Fitting a Minibinder to the Sheet of a PLAT Domain

How does a helix grip a surface that gets along well with water? Our target is a PLAT domain-containing protein from Alphaproteobacteria, and the site lies mostly on beta strands, where charged and polar side chains mingle with small hydrophobic patches. A binder must displace water there and repay the cost through packing and hydrogen bonds. Every structure and binding outcome here is computed, with nothing measured by experiment.

The target sequence: MPKLTSARITFQTGDDDKRKESSLDIAVRDKSDQLVARAVDSYGLFDNNTVNGPFDLEILDPVDISRVKMGGSLVLSWTPWAGGIGNTDEWHFSLALDLAFADGEHVAIQEDGLRLTAGQPTLTFGL

Our starting minibinder, 71 residues long: QLMEAIFEAYLRGDKAEYLRLAKERYPKAKESNLEYFFDVVGPMILKNAEKASREEQIKKFEKALDVVAAN

Predicted complex (target, then binder):
């Protein structure tokens, strides 16, 4: 069975930026909810209307495509910058995730119109 | 102009011509990154710019390709 060889994600920031102080936790999980690939980083500022990436995720378990296709997930979390009790930090964006396998196969998703906020700091997408 | 030709090849779905022209524009870019743009990033860019003028679409396309090609 061909194994996962790379996981890359690219963001396109809309009209609300990602501050340099905020951080992302980008996780790919298989159909059994086991962690397959992950990156945790601030990545710095994603300014309004910029493209940011591609960013590589560390491959933690090079599973075969059948473990992630139809039942795997992308879990994107952030820690917004907060300077006090209230937190109005938001990031508006689109993403494109690409998982490549040793036989040249890919699992890819593209999601638009996304927001991460203090009230909704995690988004989950099916693969 | 070269960027417009790259954009037009992309819109036609002509990956071979897109790659040939993109390698001319970005001679140090990894081919895998240029392919990644064609298959993955480009569709996201143009979907989010679908209501923009053609001139604005080309500018956004180029800006994104510059980023991906430099990676």
């Amino acid at each position: 069975m061909p194994k996962l060889t790379s996981a890359r994600i690219t963001f396109q920031t809309g009209d609300d930026d990602k501050r340099k102080e905020s951080s992302l936790d980008i996780a790919v999980r298989d159909k059994s909810d086991q962690l397959v690939a992950r990156a945790v980083d601030s990545y710095g500022l994603f300014d309004n209307n910029t493209v940011n990436g591609p960013f590589d995720l560390e491959i933690l378990d090079p599973v075969d495509i059948s473990r992630v296709k139809m039942g795997g997930s992308l879990v994107l979390s952030w820690t917004p910058w907060a300077g006090g009790i209230g937190n109005t930090d938001e990031w508006h964006f689109s993403l494109a995730l690409d998982l490549a396998f040793a036989d040249g196969e890919h699992v890819a998703i593209q999601e638009d119109g996304l927001r991460l906020t203090a009230g909704q700091p995690t988004l989950t997408f099916g693969l | 102009q070269l960027m417009e030709a790259i954009f037009e090849a992309y819109l036609r779905g002509d990956k071979a011509e897109y790659l040939r022209l993109a390698k001319e524009r970005y001679p140090k870019a990894k081919e895998s990154n240029l392919e990644y743009f064609f298959d993955v990033v480009g569709p996201m860019i143009l979907k989010n710019a679908e209501k923009a003028s053609r001139e604005e679409q080309i500018k956004k396309f180029e800006k994104a390709l510059d980023v991906v090609a430099a990676n």

Each step mutates the working design, the best binder so far.

Does V41T+N71D improve recognition of the target? No, predicted recognition worsens greatly. Binder V41 rested against target T10, and binder N71 against target P54, but the variant cannot be placed reliably. Burying a new hydroxyl or charge may be costly, though we cannot separate the two. We keep the starting design.

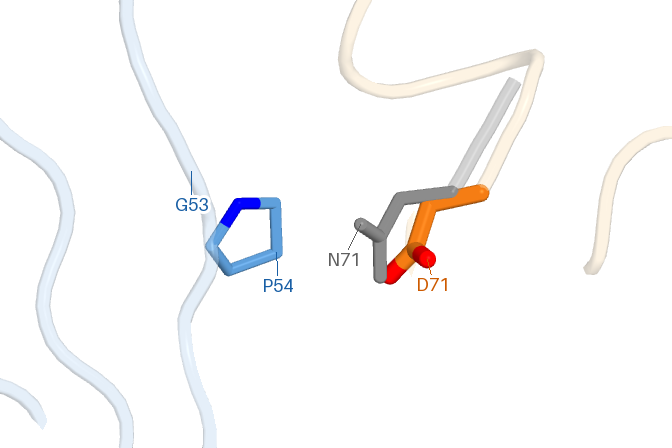
N71D is overlaid on the earlier design's pose near target G53 and P54, with the old side chain gray, the new one orange and target residues blue. In every panel, a dashed line is a polar contact in that particular model; some don't hold up in repeat predictions, and the text doesn't count them.

If the binder carried V40L+N71A, would binding get stronger? Yes, it is predicted to get much stronger. On the binder's third helix, V40 touched target D98, and the longer leucine also reaches target A108, plausibly burying more nonpolar surface. The terminal alanine still meets target P54, while binder Y36 gains a hydrogen bond to the backbone of target A96. Both mutations enter the working design, with the credit undivided.

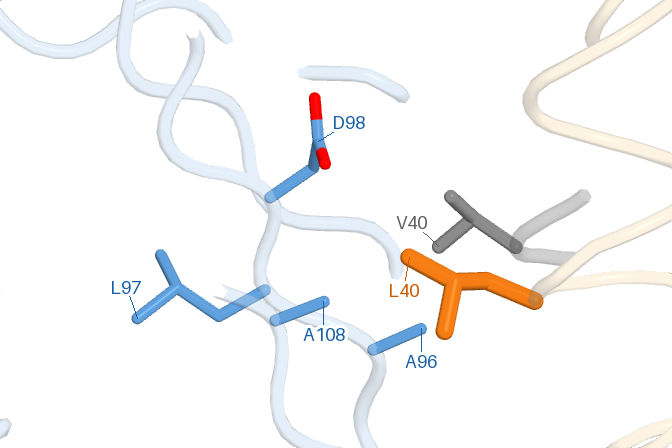
V40L is shown beside target A96, D98 and A108.

What does I45L+K47F do to affinity? It lowers predicted affinity sharply. Binder K47 made a hydrogen bond to target Q110 and a salt bridge with target D112; phenylalanine lies against that aspartate but can form neither. Binder I45 leaned on target Q12, which leucine only grazes. Leaving a carboxylate without its positive partner probably contributes.

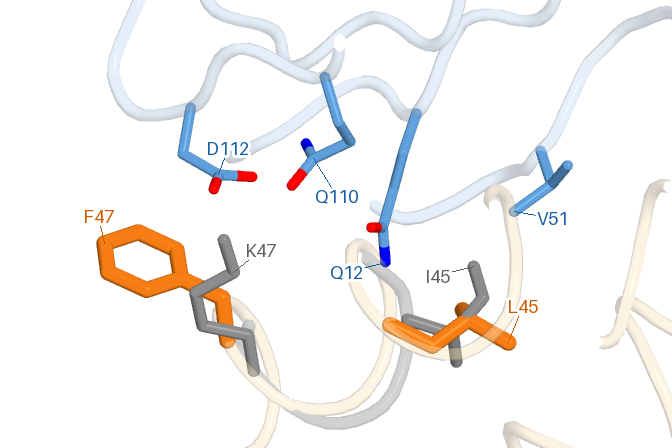
K47F and I45L appear with target Q12, V51, Q110 and D112.

Does S32V+M44L confer better recognition? No, modelled recognition is far poorer. Binder position 32 merely brushes target R8 either way. Binder M44, however, spread across target Q12, S94, L95, A96 and Q110, and leucine retains only S94 and L95. A flexible, unbranched chain seems to follow this sheet better.

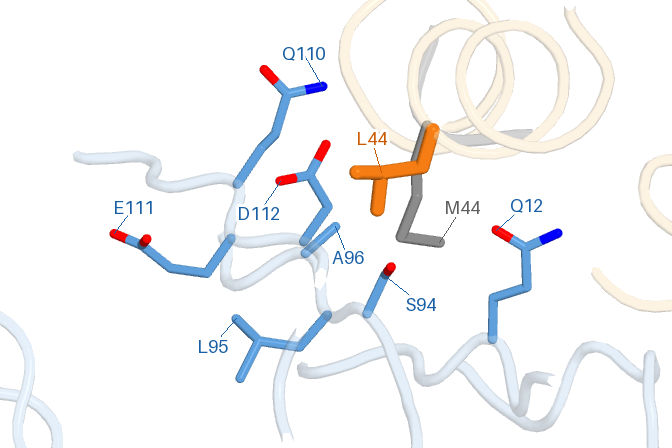
M44L is drawn among target Q12, S94, L95, A96 and Q110.

Would R25F+L40T+A71N make binding stronger? No, it is expected to weaken greatly. Binder position 25, on the second helix, has no lasting target contact, and position 71 keeps touching target P54. Threonine at binder position 40 trades target D98 and A108 for A96, and binder N48 loses its hydrogen bond to target D112. Threonine's short reach is a plausible culprit.

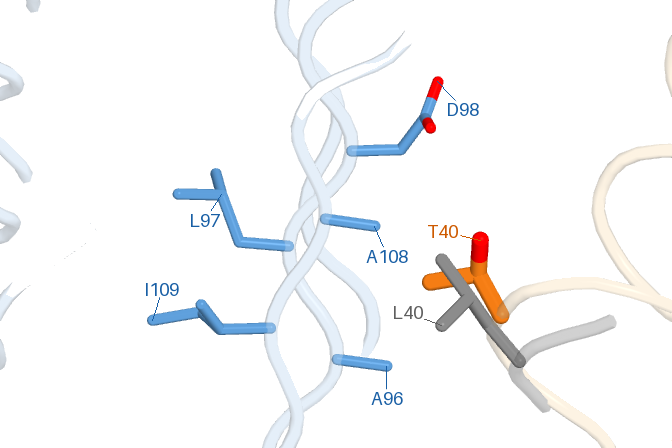
L40T is shown with target A96, D98 and A108.

How does Y36F+A64E affect affinity? Computed affinity falls steeply, and no dependable bound arrangement emerges. Phenylalanine lacks the hydroxyl of binder Y36, a residue that hydrogen-bonded to target T10 and the A96 backbone. On the binder's fourth helix, glutamate puts bulk and charge where A64 met hydrophobic target V51. Either change could matter.

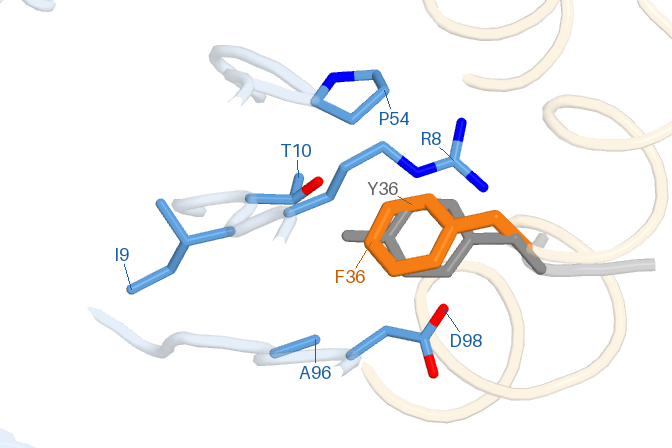
Y36F appears beside target R8, T10, P54, A96 and D98.

Does Y36F+A49G improve recognition? No, predicted recognition worsens. The ring keeps its contacts with target R8, T10, P54 and D98 but loses its hydrogen bonds. Binder position 49 has no steady contact before or after, yet its neighbor N48 lets go of target S94 and D112. Glycine may loosen the helix end, so we cannot simply blame the missing hydroxyl.

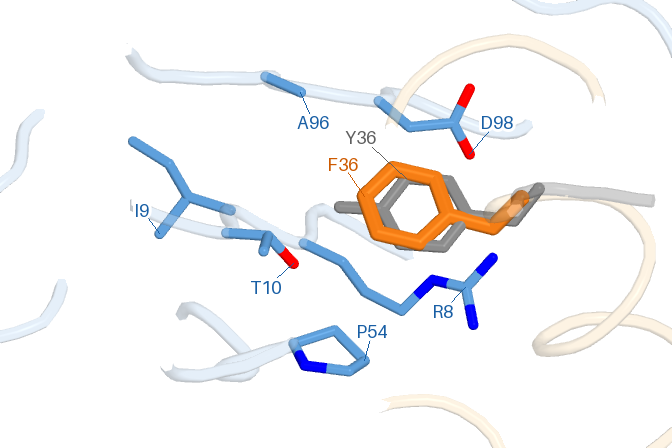
Y36F is drawn with target T10 and A96, alongside R8, P54 and D98.

If the binder carried S32G+L40Y+N48T+V67S, would it bind more tightly? No, modelled binding weakens. Binder Y40 keeps leucine's partners and adds hydrogen bonds to target H106 and Q110, while binder S67 bonds to the backbone of target V51. But where binder N48 bonded to target Q12, S94 and D112, threonine holds only Q12, and binder G32 and N33 lose touch with target R8. The new contacts apparently fail to repay the losses.

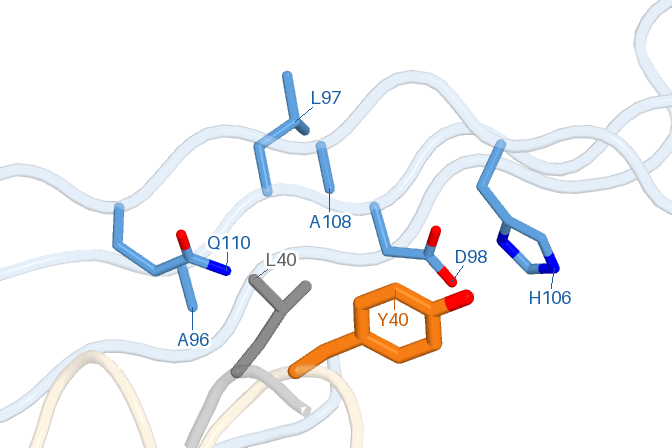
L40Y is shown near target D98, H106, A108 and Q110.

What does Y36W+I45L+A64F do to affinity? It lowers it greatly in the prediction, leaving no trustworthy placement. Binder Y36 lay among target R8, T10, P54 and D98, binder I45 against target Q12, and binder A64 against target V51. The larger rings may crowd the sheet, but we have no new contacts to confirm it.

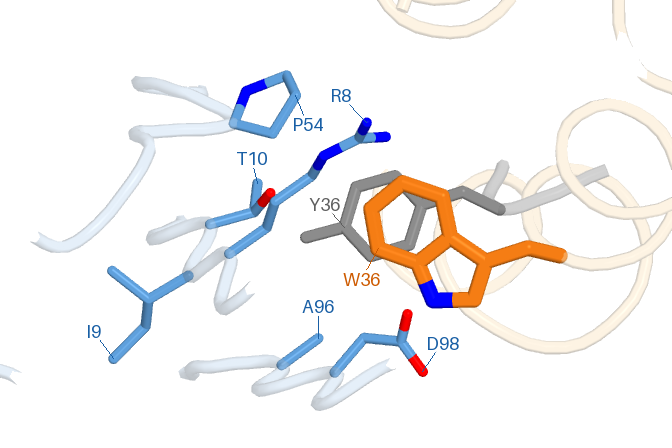
Y36W appears among target R8, T10, P54 and D98.

Does L40Q+E50A confer improved recognition? No, computed recognition declines. Binder Q40 still touches target A108 and hydrogen-bonds to target Q110, but gives up target D98. Meanwhile binder M44 loses target Q110, and binder N48 its bond to target D112. Binder loop position 50 makes no stable contact either way. Perhaps satisfying the new amide disturbs its neighbors.

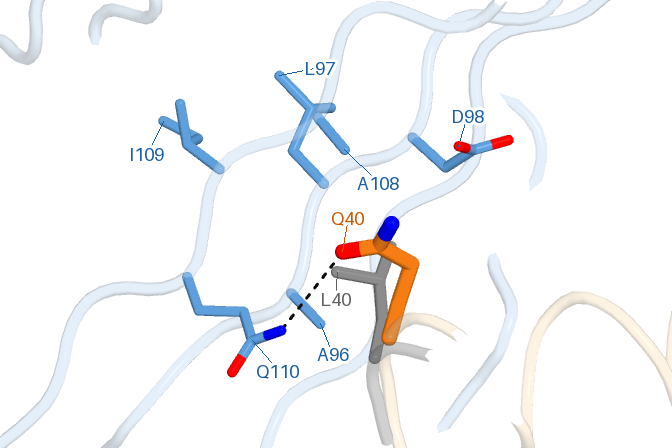
L40Q is drawn beside target D98, A108 and Q110.

Would binding strengthen with K28D+I58E+D66E? Yes, it is predicted to strengthen. None of these binder positions, one in a loop and two on the fourth helix, steadily touches the target before or after. The backbone of binder S32 gains a hydrogen bond to target R8. Added negative charge or a subtle shift in the fold might help, but direct contacts do not explain the gain. All three join the working design.

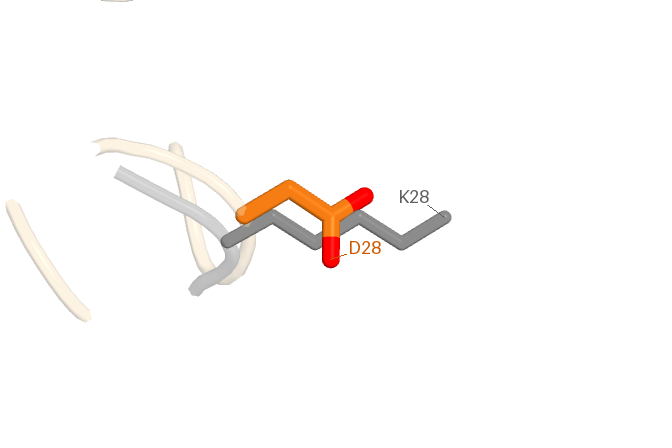
K28D is shown with no target residue near enough to draw.

What happens to affinity with Y36L+I45K+K47N+N48Q? Predicted affinity plunges, and the binder's placement becomes uncertain. These mutations replace the tyrosine bonded to target T10, put charge where binder I45 met target Q12 and V51, remove the lysine paired with target D112, and lengthen the amide at binder position 48. We cannot apportion the damage.

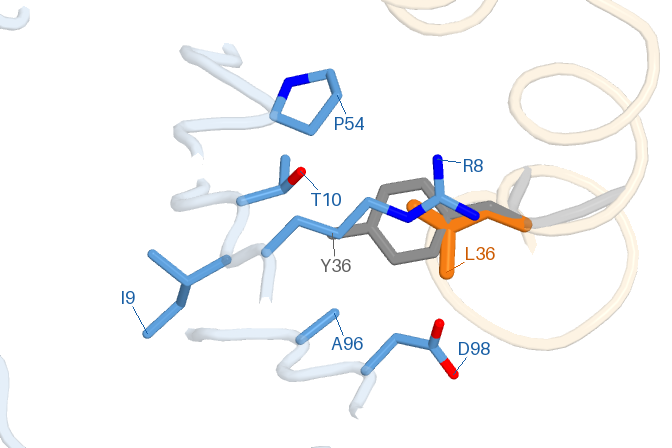
Y36L is overlaid on the earlier design's pose near target R8, T10, P54 and D98.

Does S32A+N48D improve recognition? No, modelled recognition worsens. Binder A32 preserves the backbone bond to target R8. Binder D48, though, merely rests against target Q12, losing asparagine's hydrogen bonds to target Q12, S94 and D112. Aspartate has a similar shape, but its side chain cannot donate a hydrogen bond and probably repels D112.

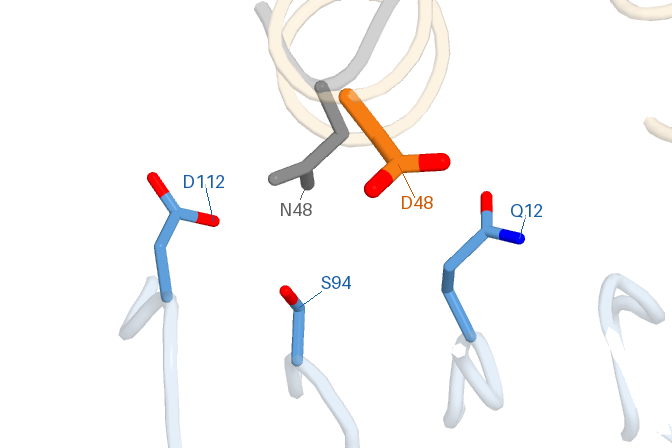
N48D appears with target Q12, S94 and D112.

If the binder carried L40H+I45V, would binding get stronger? No, it is expected to become much weaker. Binder H40 hydrogen-bonds to target D98 but abandons target A108. The shorter V45 only skims target Q12 and V51, which isoleucine covered, and binder N48 loses its bond to target D112. Lost packing may well outweigh the new bond.

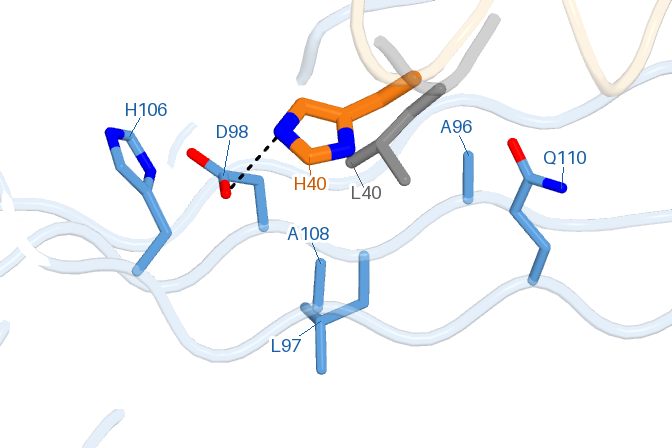
L40H is shown among target A96, D98, H106 and A108.

What does Y36L+P43K+K60H+A71N do to affinity? It raises predicted affinity. Binder L36 sheds tyrosine's hydrogen bonds yet still fits against target R8, P54 and D98, and binder L40 now reaches target A96 too. The restored N71 keeps target P54 and bonds to the backbone of target G53. Binder positions 43 and 60 have no persistent contacts, though replacing proline may steady the third helix. We carry all four forward without singling one out. Notice that Y36L and A71N each appeared earlier in a losing combination.

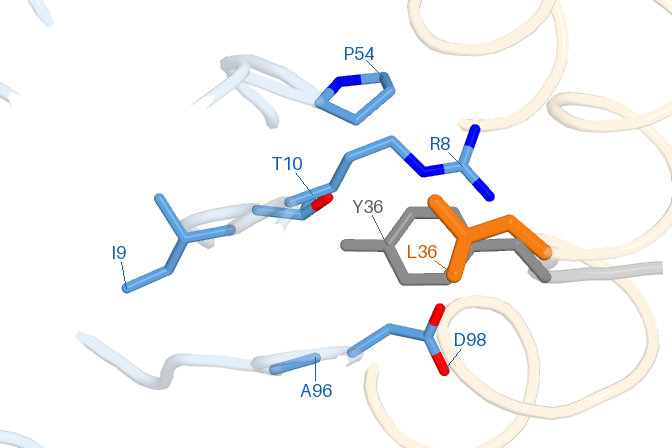
Y36L is drawn beside target R8, P54, A96 and D98.

Does L36A+L40P+A64Q+V67I confer better recognition? No, predicted recognition is far worse, with no reliable complex to inspect. Alanine shortens the leucine that met target R8, P54 and D98, proline may distort the helix over target A96 and A108, and binder positions 64 and 67 both grow beside target V51. Any of these could contribute.

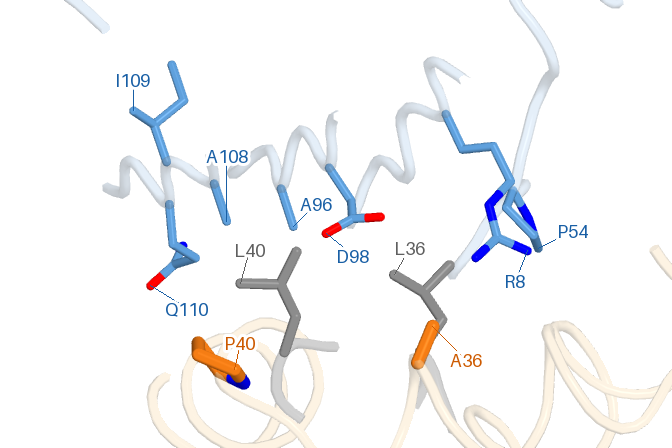
L40P and L36A are overlaid on the earlier design's pose near target R8, P54, A96, D98 and A108.

The best design therefore carries K28D+Y36L+V40L+P43K+I58E+K60H+D66E. Its interface is modelled with confidence, and it is predicted to bind far better than the start.

Its sequence: QLMEAIFEAYLRGDKAEYLRLAKERYPDAKESNLELFFDLVGKMILKNAEKASREEQEKHFEKALEVVAAN

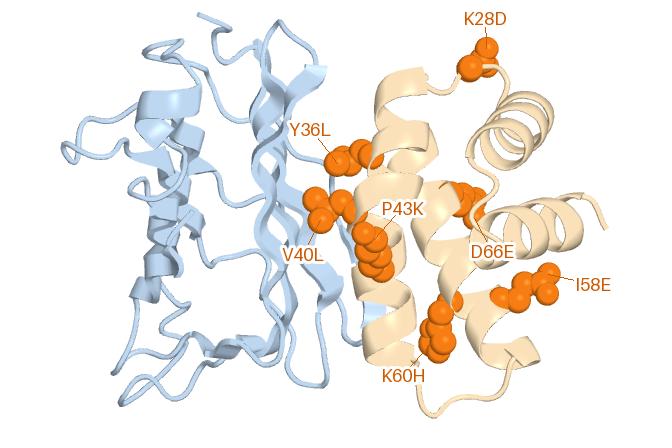
The final complex shows the target in pale blue and the binder in pale orange, with side chains that differ from the start as orange spheres.

So what does this target want? The predictions favor a nonpolar stripe along the binder's third helix: L36 against target R8, P54 and D98, L40 over target A96, D98 and A108, V41 on target T10, flexible M44 across target S94 to A96, and I45 on target Q12. They favor polar partners at its ends, with binder S32 and N33 bonding to target R8, positive K47 meeting target Q110 and D112, and the neutral amide of N48 linking target Q12, S94 and D112. Alongside, small binder residues A64 and V67 cover target V51, while binder V68 and N71 meet target P54.

The predictions disfavor designs with polar residues or proline at binder position 40, leucine at 44, replacements for I45, K47 or N48, or bulk at 64. Those changes all came in company, so each is a caution whose individual cost remains unknown.